Side-chain swaps in a nanobody against a Bacteroidales AAA family ATPase

The surface that the nanobody covers on this AAA family ATPase from Bacteroidales is made mostly of beta strands. They present a broad patch of aliphatic and aromatic side chains, with polar and charged residues alongside. All structures and outcomes described here come from computation, and none from measurement.

The target, which may be a single domain of the protein, has this sequence: MGFYTKVEYHTNEGRIDLVLQTDQYIYIMEFKLNGTAEEALQQIKEKHYALPFEADSRKLLRIGINFSSKTRNIEKWLAED

The starting nanobody has this sequence: QVQLVESGGGLVQAGGSLRLSCAASGFTSDYYMLWWYRQAPGKEREWVAAILIITGLTWYADSVKGRFTISRDNAKNTVYLQMNSLKPEDTAVYYCNVNEPLSSTYTVDYWGQGTQVTVSA

Predicted structure:
Amino acid sequence: MGFYTKVEYHTNEGRIDLVLQTDQYIYIMEFKLNGTAEEALQQIKEKHYALPFEADSRKLLRIGINFSSKTRNIEKWLAED
Amino acid sequence: QVQLVESGGGLVQAGGSLRLSCAASGFTSDYYMLWWYRQAPGKEREWVAAILIITGLTWYADSVKGRFTISRDNAKNTVYLQMNSLKPEDTAVYYCNVNEPLSSTYTVDYWGQGTQVTVSA
Repeated sequence: MGFYTKVEYHTNEGRIDLVLQTDQYIYIMEFKLNGTAEEALQQIKEKHYALPFEADSRKLLRIGINFSSKTRNIEKWLAED
Repeated sequence: QVQLVESGGGLVQAGGSLRLSCAASGFTSDYYMLWWYRQAPGKEREWVAAILIITGLTWYADSVKGRFTISRDNAKNTVYLQMNSLKPEDTAVYYCNVNEPLSSTYTVDYWGQGTQVTVSA
């Protein structure tokens, strides 16, 4: 699997935490600390972070990840295409 | 049919190394999280390492950072846990777990049956 490093993307709606791109996929990722994976995923949707890629033929996946500082672990994650 | 099969456990002296494998099959998509957990006798199951399969991003518990490496075979649905500089406190049954999102609101867990790692002094 090839990987491309993250790039901070600035949109009219704000800054995306992480965009990873491969030959076949675009991953739009948002991270929260002591929040919820649902909030992270909702932010991607509400801020229209996928809009810059609407004409792109690659598969797009939205990923929300919440970390817990208490357990120092991923608390929950969600994905939507 | 989702299947997770762990292998590679055994008995090793402190300071040694082992490589665990988790062969994962039966998934309908490429987007899932794979975790290694461990459970020692009389203790709670604890998280060790995670990889988000589709991106290759990895995370580690503090107790194993720098000693353990989670990785994926580029050619197959196999995830490895390379365990170096093993200590007696690493003795546990090691489980792989796949967490697969089914919707924007919930996920489902799949668990392997576990593989025993025993580290002798």

In the starting model, CDR2 of the binder lies over target residues that include Leu20, Tyr27, Met29, Ile63, Ile65 and Phe67. CDR1 meets the target's Leu61, Asn73, Ile74, Trp77 and Asp81, while CDR3 runs along its Lys76, Trp77 and Ala79. From the binder framework, Trp47 rests against target Asn73 and Asp62 forms a salt bridge with target Arg72. Every swap is in the binder, and each design is built on and compared with the baseline, the best design up to that point.

Tyr31Arg, in CDR1, comes out ahead of the starting nanobody in the prediction. The tyrosine lies against target Leu61 and hydrogen-bonds to target Asp81, whereas the arginine forms a salt bridge with that aspartate. Pairing the carboxylate with a positive charge probably explains the gain. Arg31 enters the baseline.

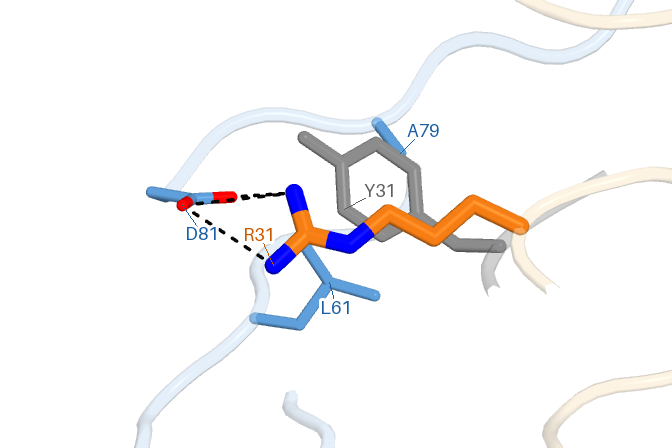
Tyr31Arg is shown with the old side chain in gray, the new one in orange, and target Leu61, Ala79 and Asp81 in blue. These views use one predicted model apiece and draw its polar contacts as dashes; the text goes by what most predictions agree on, which may be fewer bonds.

With Ile54Tyr + Ser104Asp, computed binding goes down sharply. In the baseline, Ile54 of CDR2 sits against target Tyr25 and Tyr27 and makes a backbone hydrogen bond to the latter, while Ser104 of CDR3 grazes target Glu38, Leu41, Leu78 and Glu80. The variant cannot be placed reliably on the target. Added bulk at position 54 and a negative charge near the glutamates are both plausible causes, and neither swap is kept.

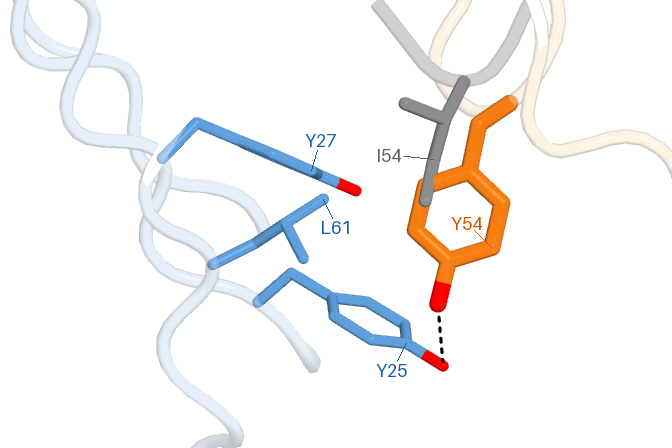
Ile54Tyr is drawn beside target Tyr25, Tyr27 and Leu61.

Trp59Asp underperforms by a wide margin in silico. This CDR2 tryptophan covers target Ile65 and Ile74, and with aspartate in its place no dependable binding arrangement emerges. A small charged group is costly to bury against hydrocarbon, which suggests that this part of the target needs a large nonpolar partner. Trp59 stays.

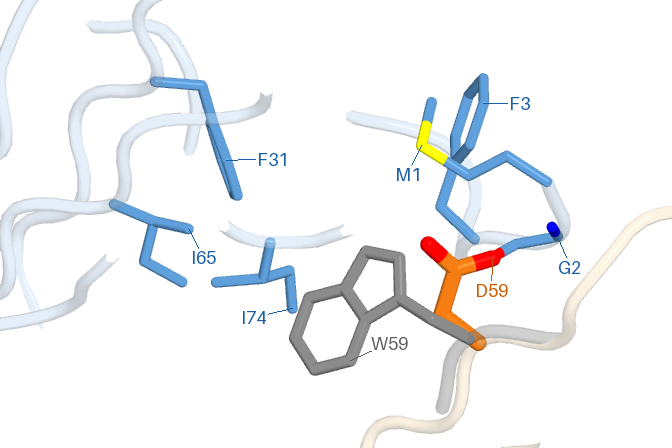
The Trp59Asp variant is laid onto the earlier design's pose, with target Met1, Gly2, Phe3, Phe31, Ile65 and Ile74.

Tyr32Phe + Ser103Arg reduces predicted binding. Position 32 in CDR1 only brushes target Trp77 with either ring, and position 103 in CDR3 stays in marginal contact with target Leu78 and Ala79. The pair removes a hydroxyl from the ring and adds a long, positively charged side chain, but the contacts do not explain the loss. The baseline stands.

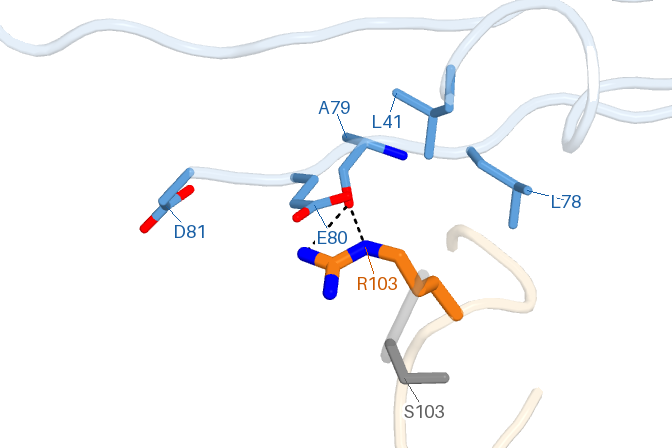
Ser103Arg appears with target Leu41, Leu78, Ala79, Glu80 and Asp81.

Met33Ile + Leu57Phe + Thr58Val comes out far behind in the prediction. Beforehand, Met33 of CDR1 nestles against target Ile74 and Trp77, Leu57 of CDR2 meets target Met29, and the neighboring Thr58 has no lasting contact. Afterward the model offers no trustworthy pose. A branched isoleucine or a rigid phenyl ring may fit these nonpolar sites poorly, although no single swap can be blamed. All three are dropped.

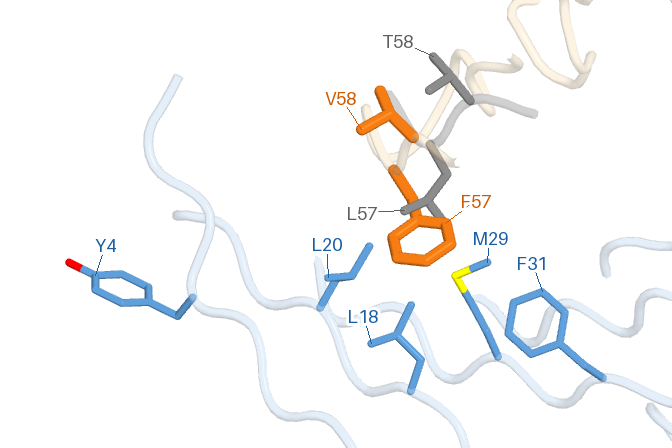
Leu57Phe and Thr58Val are shown with target Tyr4, Leu18, Leu20, Met29 and Phe31.

Leu102Ile, in CDR3, outperforms the baseline in silico. Neither side chain touches the target consistently, so the contacts give no reason for the gain. Isoleucine branches closer to the backbone and might favor a useful loop shape, but that is conjecture. Ile102 is carried forward with Arg31.

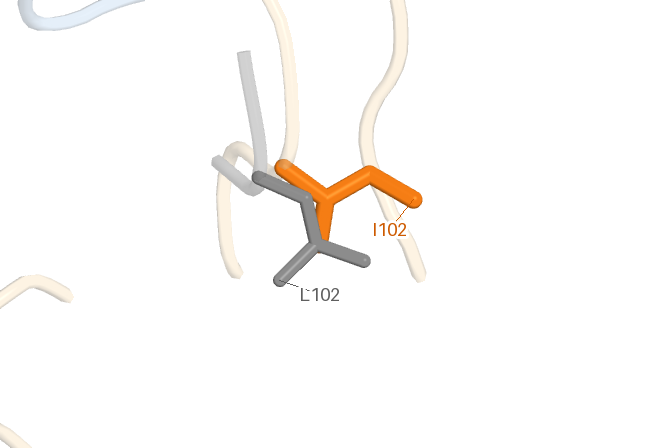
Leu102Ile is shown alone, with no target residue close enough to be drawn.

For Thr55Phe + Tyr106Leu, computed binding goes down. Thr55 in CDR2 lies against target Leu20 and Tyr27, whereas the phenylalanine meets target Leu18 and the nanobody adopts a different pose. In CDR3, the faint contact of Tyr106 with target Lys76 and Leu78 disappears with leucine. The large ring at position 55 may be hard to accommodate in the original orientation, though its effect is not isolated. Neither swap is retained.

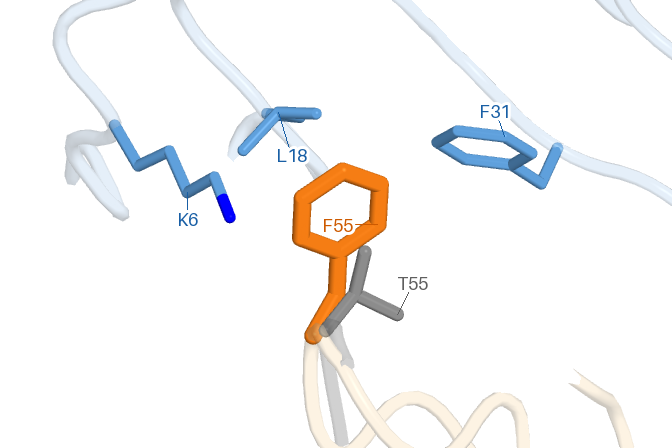
Thr55Phe is shown with the old binder laid onto the new pose, near target Lys6, Leu18 and Phe31.

Pro101Ser + Tyr106Lys, both in CDR3, improves predicted binding. The proline rests on target Trp77 and Leu78, and the serine keeps only the Trp77 contact. Lys106 skims target Leu78, where the tyrosine also grazes Lys76. Elsewhere in the loop, binder Asn99 gains a backbone hydrogen bond to target Trp77 and binder Ser104 settles against target Glu80, while binder Thr105 loses its backbone hydrogen bond to target Lys76. Removing the rigid proline may let the loop follow the strand more closely, but the credit belongs to the pair. Both swaps join the baseline.

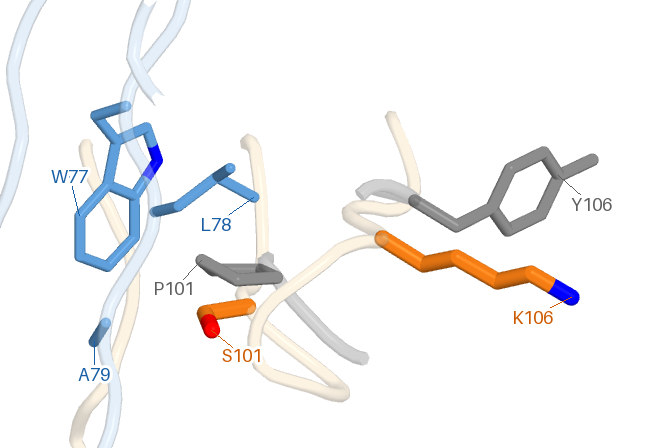
Pro101Ser and Tyr106Lys are drawn with target Trp77, Leu78 and Ala79.

Arg31Asn + Trp35Leu + Trp59Tyr underperforms severely in silico. In the baseline, Arg31 pairs with target Asp81, Trp35 of CDR1 hydrogen-bonds to target Asn73 and leans on Ile74, and Trp59 spans target Ile65, Phe67 and Ile74. The variant has no credible placement from which to read new contacts. Losing a charge and shrinking two large rings at once probably removes too much of the interface. The design is set aside.

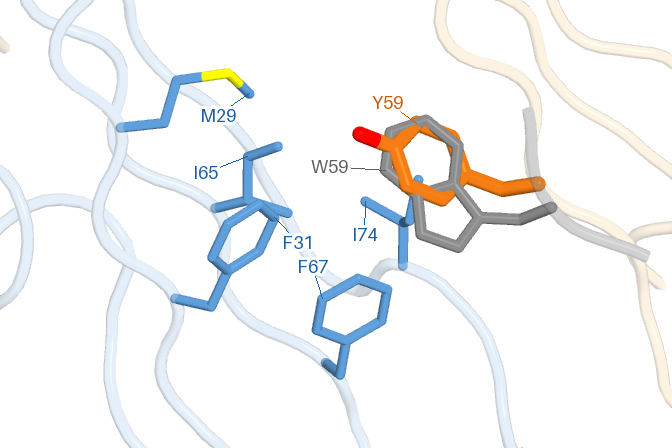
Trp59Tyr appears among target Met29, Phe31, Ile65, Phe67 and Ile74.

With Asp30Ser + Trp35Tyr + Ile53Val, computed binding goes up. Position 30 in CDR1 and position 53 in CDR2 have no persistent target contact before or after. Tyr35 keeps the tryptophan's contact with target Ile74 but not its hydrogen bond to target Asn73, which now bonds to the binder's framework Trp47. The smaller ring may allow that exchange, although indirect effects of the other two swaps could matter as much. All three are carried forward.

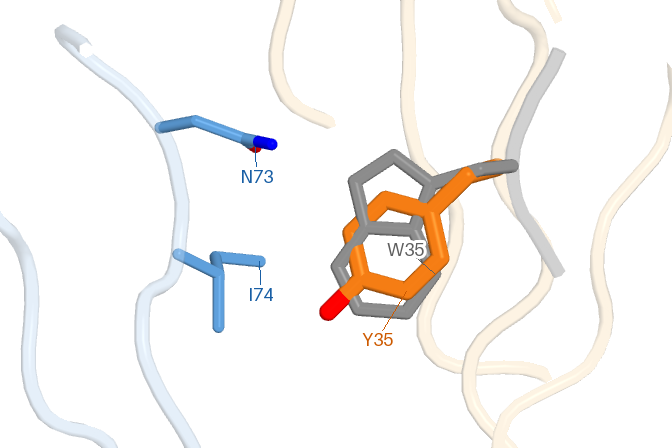
Trp35Tyr is shown next to target Asn73 and Ile74.

Ser104Met comes out behind in the prediction. Serine and methionine both lie against target Glu80 from this CDR3 position, so the partner does not change. A small hydroxyl-bearing side chain may simply suit an acidic neighbor better than a long nonpolar one. Ser104 remains.

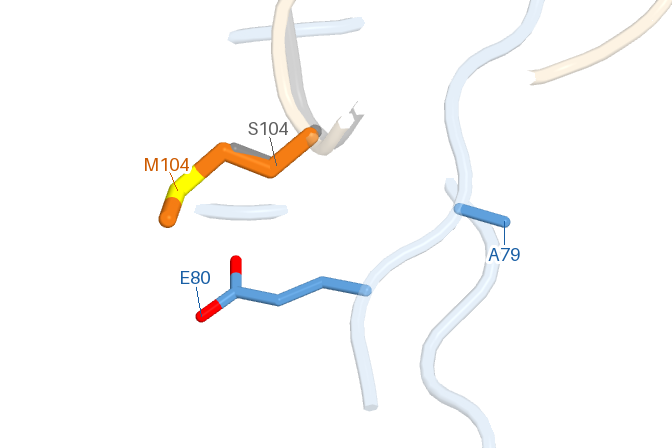
Ser104Met is drawn with target Ala79 and Glu80.

Tyr32Leu + Ile54Tyr + Ser101Ile greatly reduces predicted binding. Position 32 still only brushes target Trp77. Tyr54 keeps contact with target Tyr27 and adds Leu61, but lacks the isoleucine's backbone hydrogen bond to Tyr27. Ile101 reaches target Leu78 as well as Trp77, while binder Asn99 loses its backbone hydrogen bond to Trp77. The extra nonpolar contact appears to be poor compensation for these backbone bonds, and none of the swaps is kept.

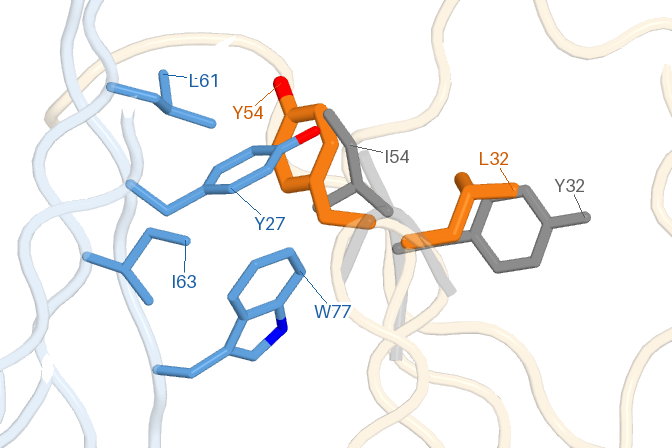
Ile54Tyr and Tyr32Leu are shown with target Tyr27, Leu61, Ile63 and Trp77.

Arg31His + Tyr35Ile + Thr55Phe sends computed binding steeply down. His31 keeps the contact with target Leu61, adds Tyr25 and Tyr27 and hydrogen-bonds to Tyr27, but the salt bridge to target Asp81 is gone. Ile35 no longer reaches target Ile74. Phe55 extends beyond the threonine's partners, target Leu20 and Tyr27, to Leu18, Met29 and Ile63.

The changes also spread to unswapped residues. Binder Ser101 gains contact with target Leu78 and Ala79, including a hydrogen bond to the Ala79 backbone. However, binder Trp47 loses its hydrogen bond to target Asn73, binder Leu52 leaves target Ile63, and binder Ile54 loses its backbone bond to target Tyr27. The new contacts seem to be worth less than those they displace, and the baseline is retained.

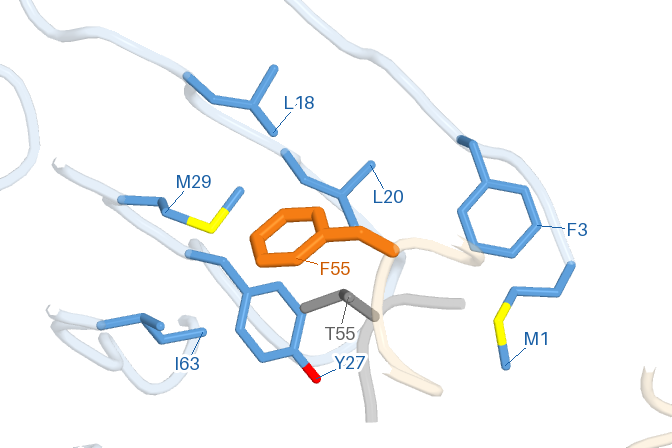
Thr55Phe appears with target Met1, Phe3, Leu18, Leu20, Tyr27, Met29 and Ile63.

Gly56Ser leaves predicted binding essentially unchanged. This CDR2 position makes no regular contact with the target as either glycine or serine, and the loop apparently tolerates a small side chain without profiting from it. The baseline keeps Gly56.

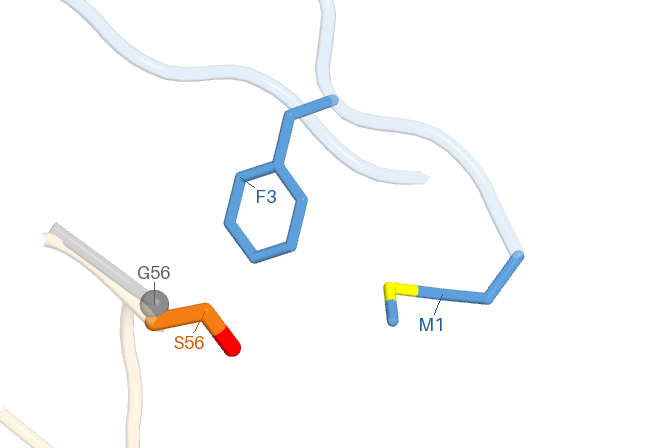
Gly56Ser is drawn with target Met1 and Phe3.

Ser101Tyr falls far behind in the prediction. The tyrosine preserves contact with target Trp77, extends onto target Ala79 and hydrogen-bonds to that residue's backbone. At the same time, binder Asn99 loses its backbone hydrogen bond to Trp77 and binder Ser104 parts from target Glu80. The Asn99 bond is also missing in the designs with proline or isoleucine at position 101, which suggests that a small, unconstrained residue lets CDR3 seat against the strand. Ser101 stays.

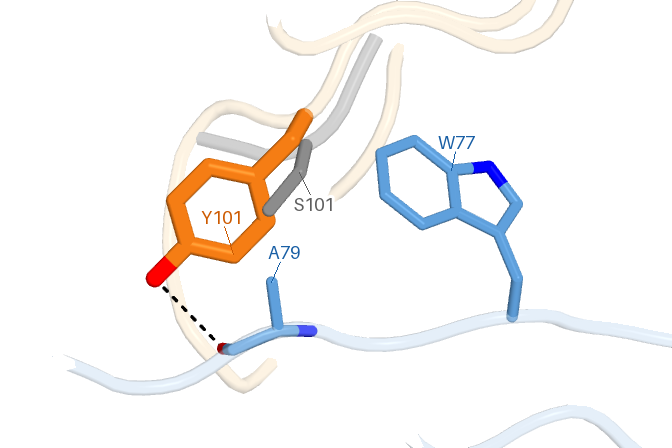
Ser101Tyr is shown beside target Trp77 and Ala79.

Ile54Tyr, on its own, underperforms in silico. The tyrosine retains both the packing and the backbone hydrogen bond with target Tyr27, and adds target Leu61, Ile63 and Trp77. These contacts do not account for the decline. Since all three designs carrying this swap fare worse, the ring may impose a cost in crowding or in burial of its hydroxyl. Ile54 is kept.

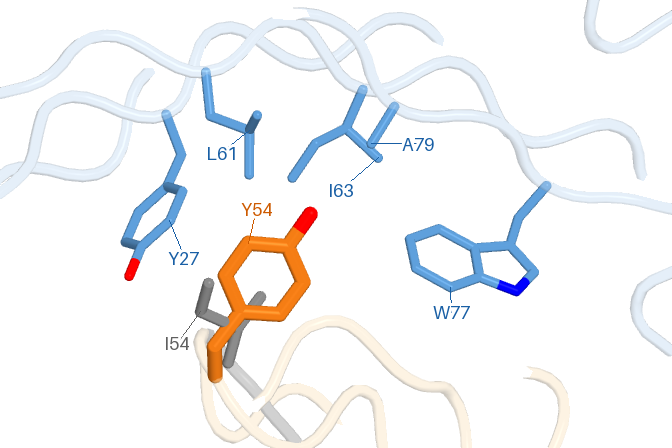
Ile54Tyr appears with target Tyr27, Leu61, Ile63, Trp77 and Ala79.

With Arg31Ser, predicted binding is reduced. The arginine lies along target Leu61 and forms the salt bridge with target Asp81, whereas the short serine makes only glancing contact with target Trp77 and Ala79. Together with the earlier gain over tyrosine, this points to a preference for both reach and positive charge. The swap is discarded.

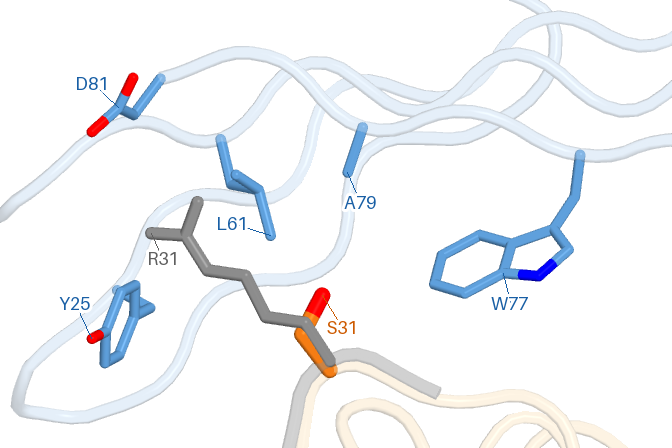
Arg31Ser is drawn with target Tyr25, Leu61, Trp77, Ala79 and Asp81.

The best design overall carries Asp30Ser + Tyr31Arg + Trp35Tyr + Ile53Val + Pro101Ser + Leu102Ile + Tyr106Lys. It comes out far ahead of the starting nanobody in the prediction, and its interface is modelled with moderate confidence.

Its sequence is: QVQLVESGGGLVQAGGSLRLSCAASGFTSSRYMLYWYRQAPGKEREWVAAILVITGLTWYADSVKGRFTISRDNAKNTVYLQMNSLKPEDTAVYYCNVNESISSTKTVDYWGQGTQVTVSA

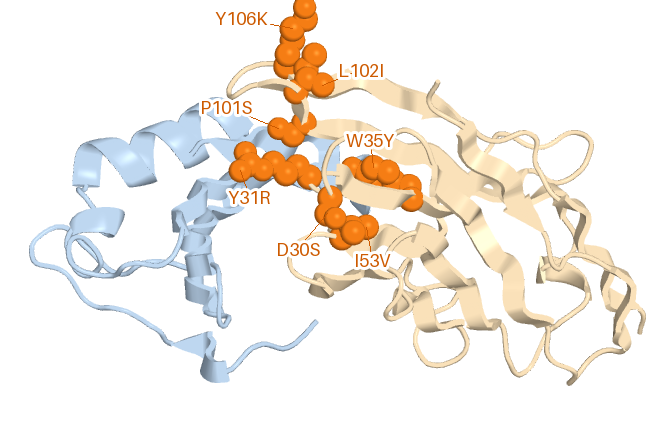
The whole final complex is shown with the target in pale blue, the binder in pale orange, and the side chains that differ from the start as orange spheres.

Against this target, the predictions favor a binder that covers the nonpolar strand surface with well-fitted side chains. The clearest case is binder Trp59 over target Ile65, Phe67 and Ile74. Binder Met33, Leu52 and Leu57 supply further nonpolar contact, although none is tested alone. Near target Tyr27, isoleucine is preferred to tyrosine at binder position 54. Combined swaps give weaker support for a compact threonine at position 55 and for an aromatic ring at position 35 against target Ile74.

Around that patch, the predictions favor arginine at binder position 31 to pair with target Asp81, serine at 101 so that binder Asn99 can make its backbone bond to target Trp77, and serine at 104 beside target Glu80. Isoleucine is preferred at 102 despite having no regular contact, and framework Trp47 and Asp62, never swapped, engage target Asn73 and Arg72. The predictions disfavor aspartate at binder position 59, loss of the positive charge at 31, and bulkier residues at 54, 101 and 104, especially where added contact comes at the expense of the backbone hydrogen bonds to target Tyr27 and Trp77.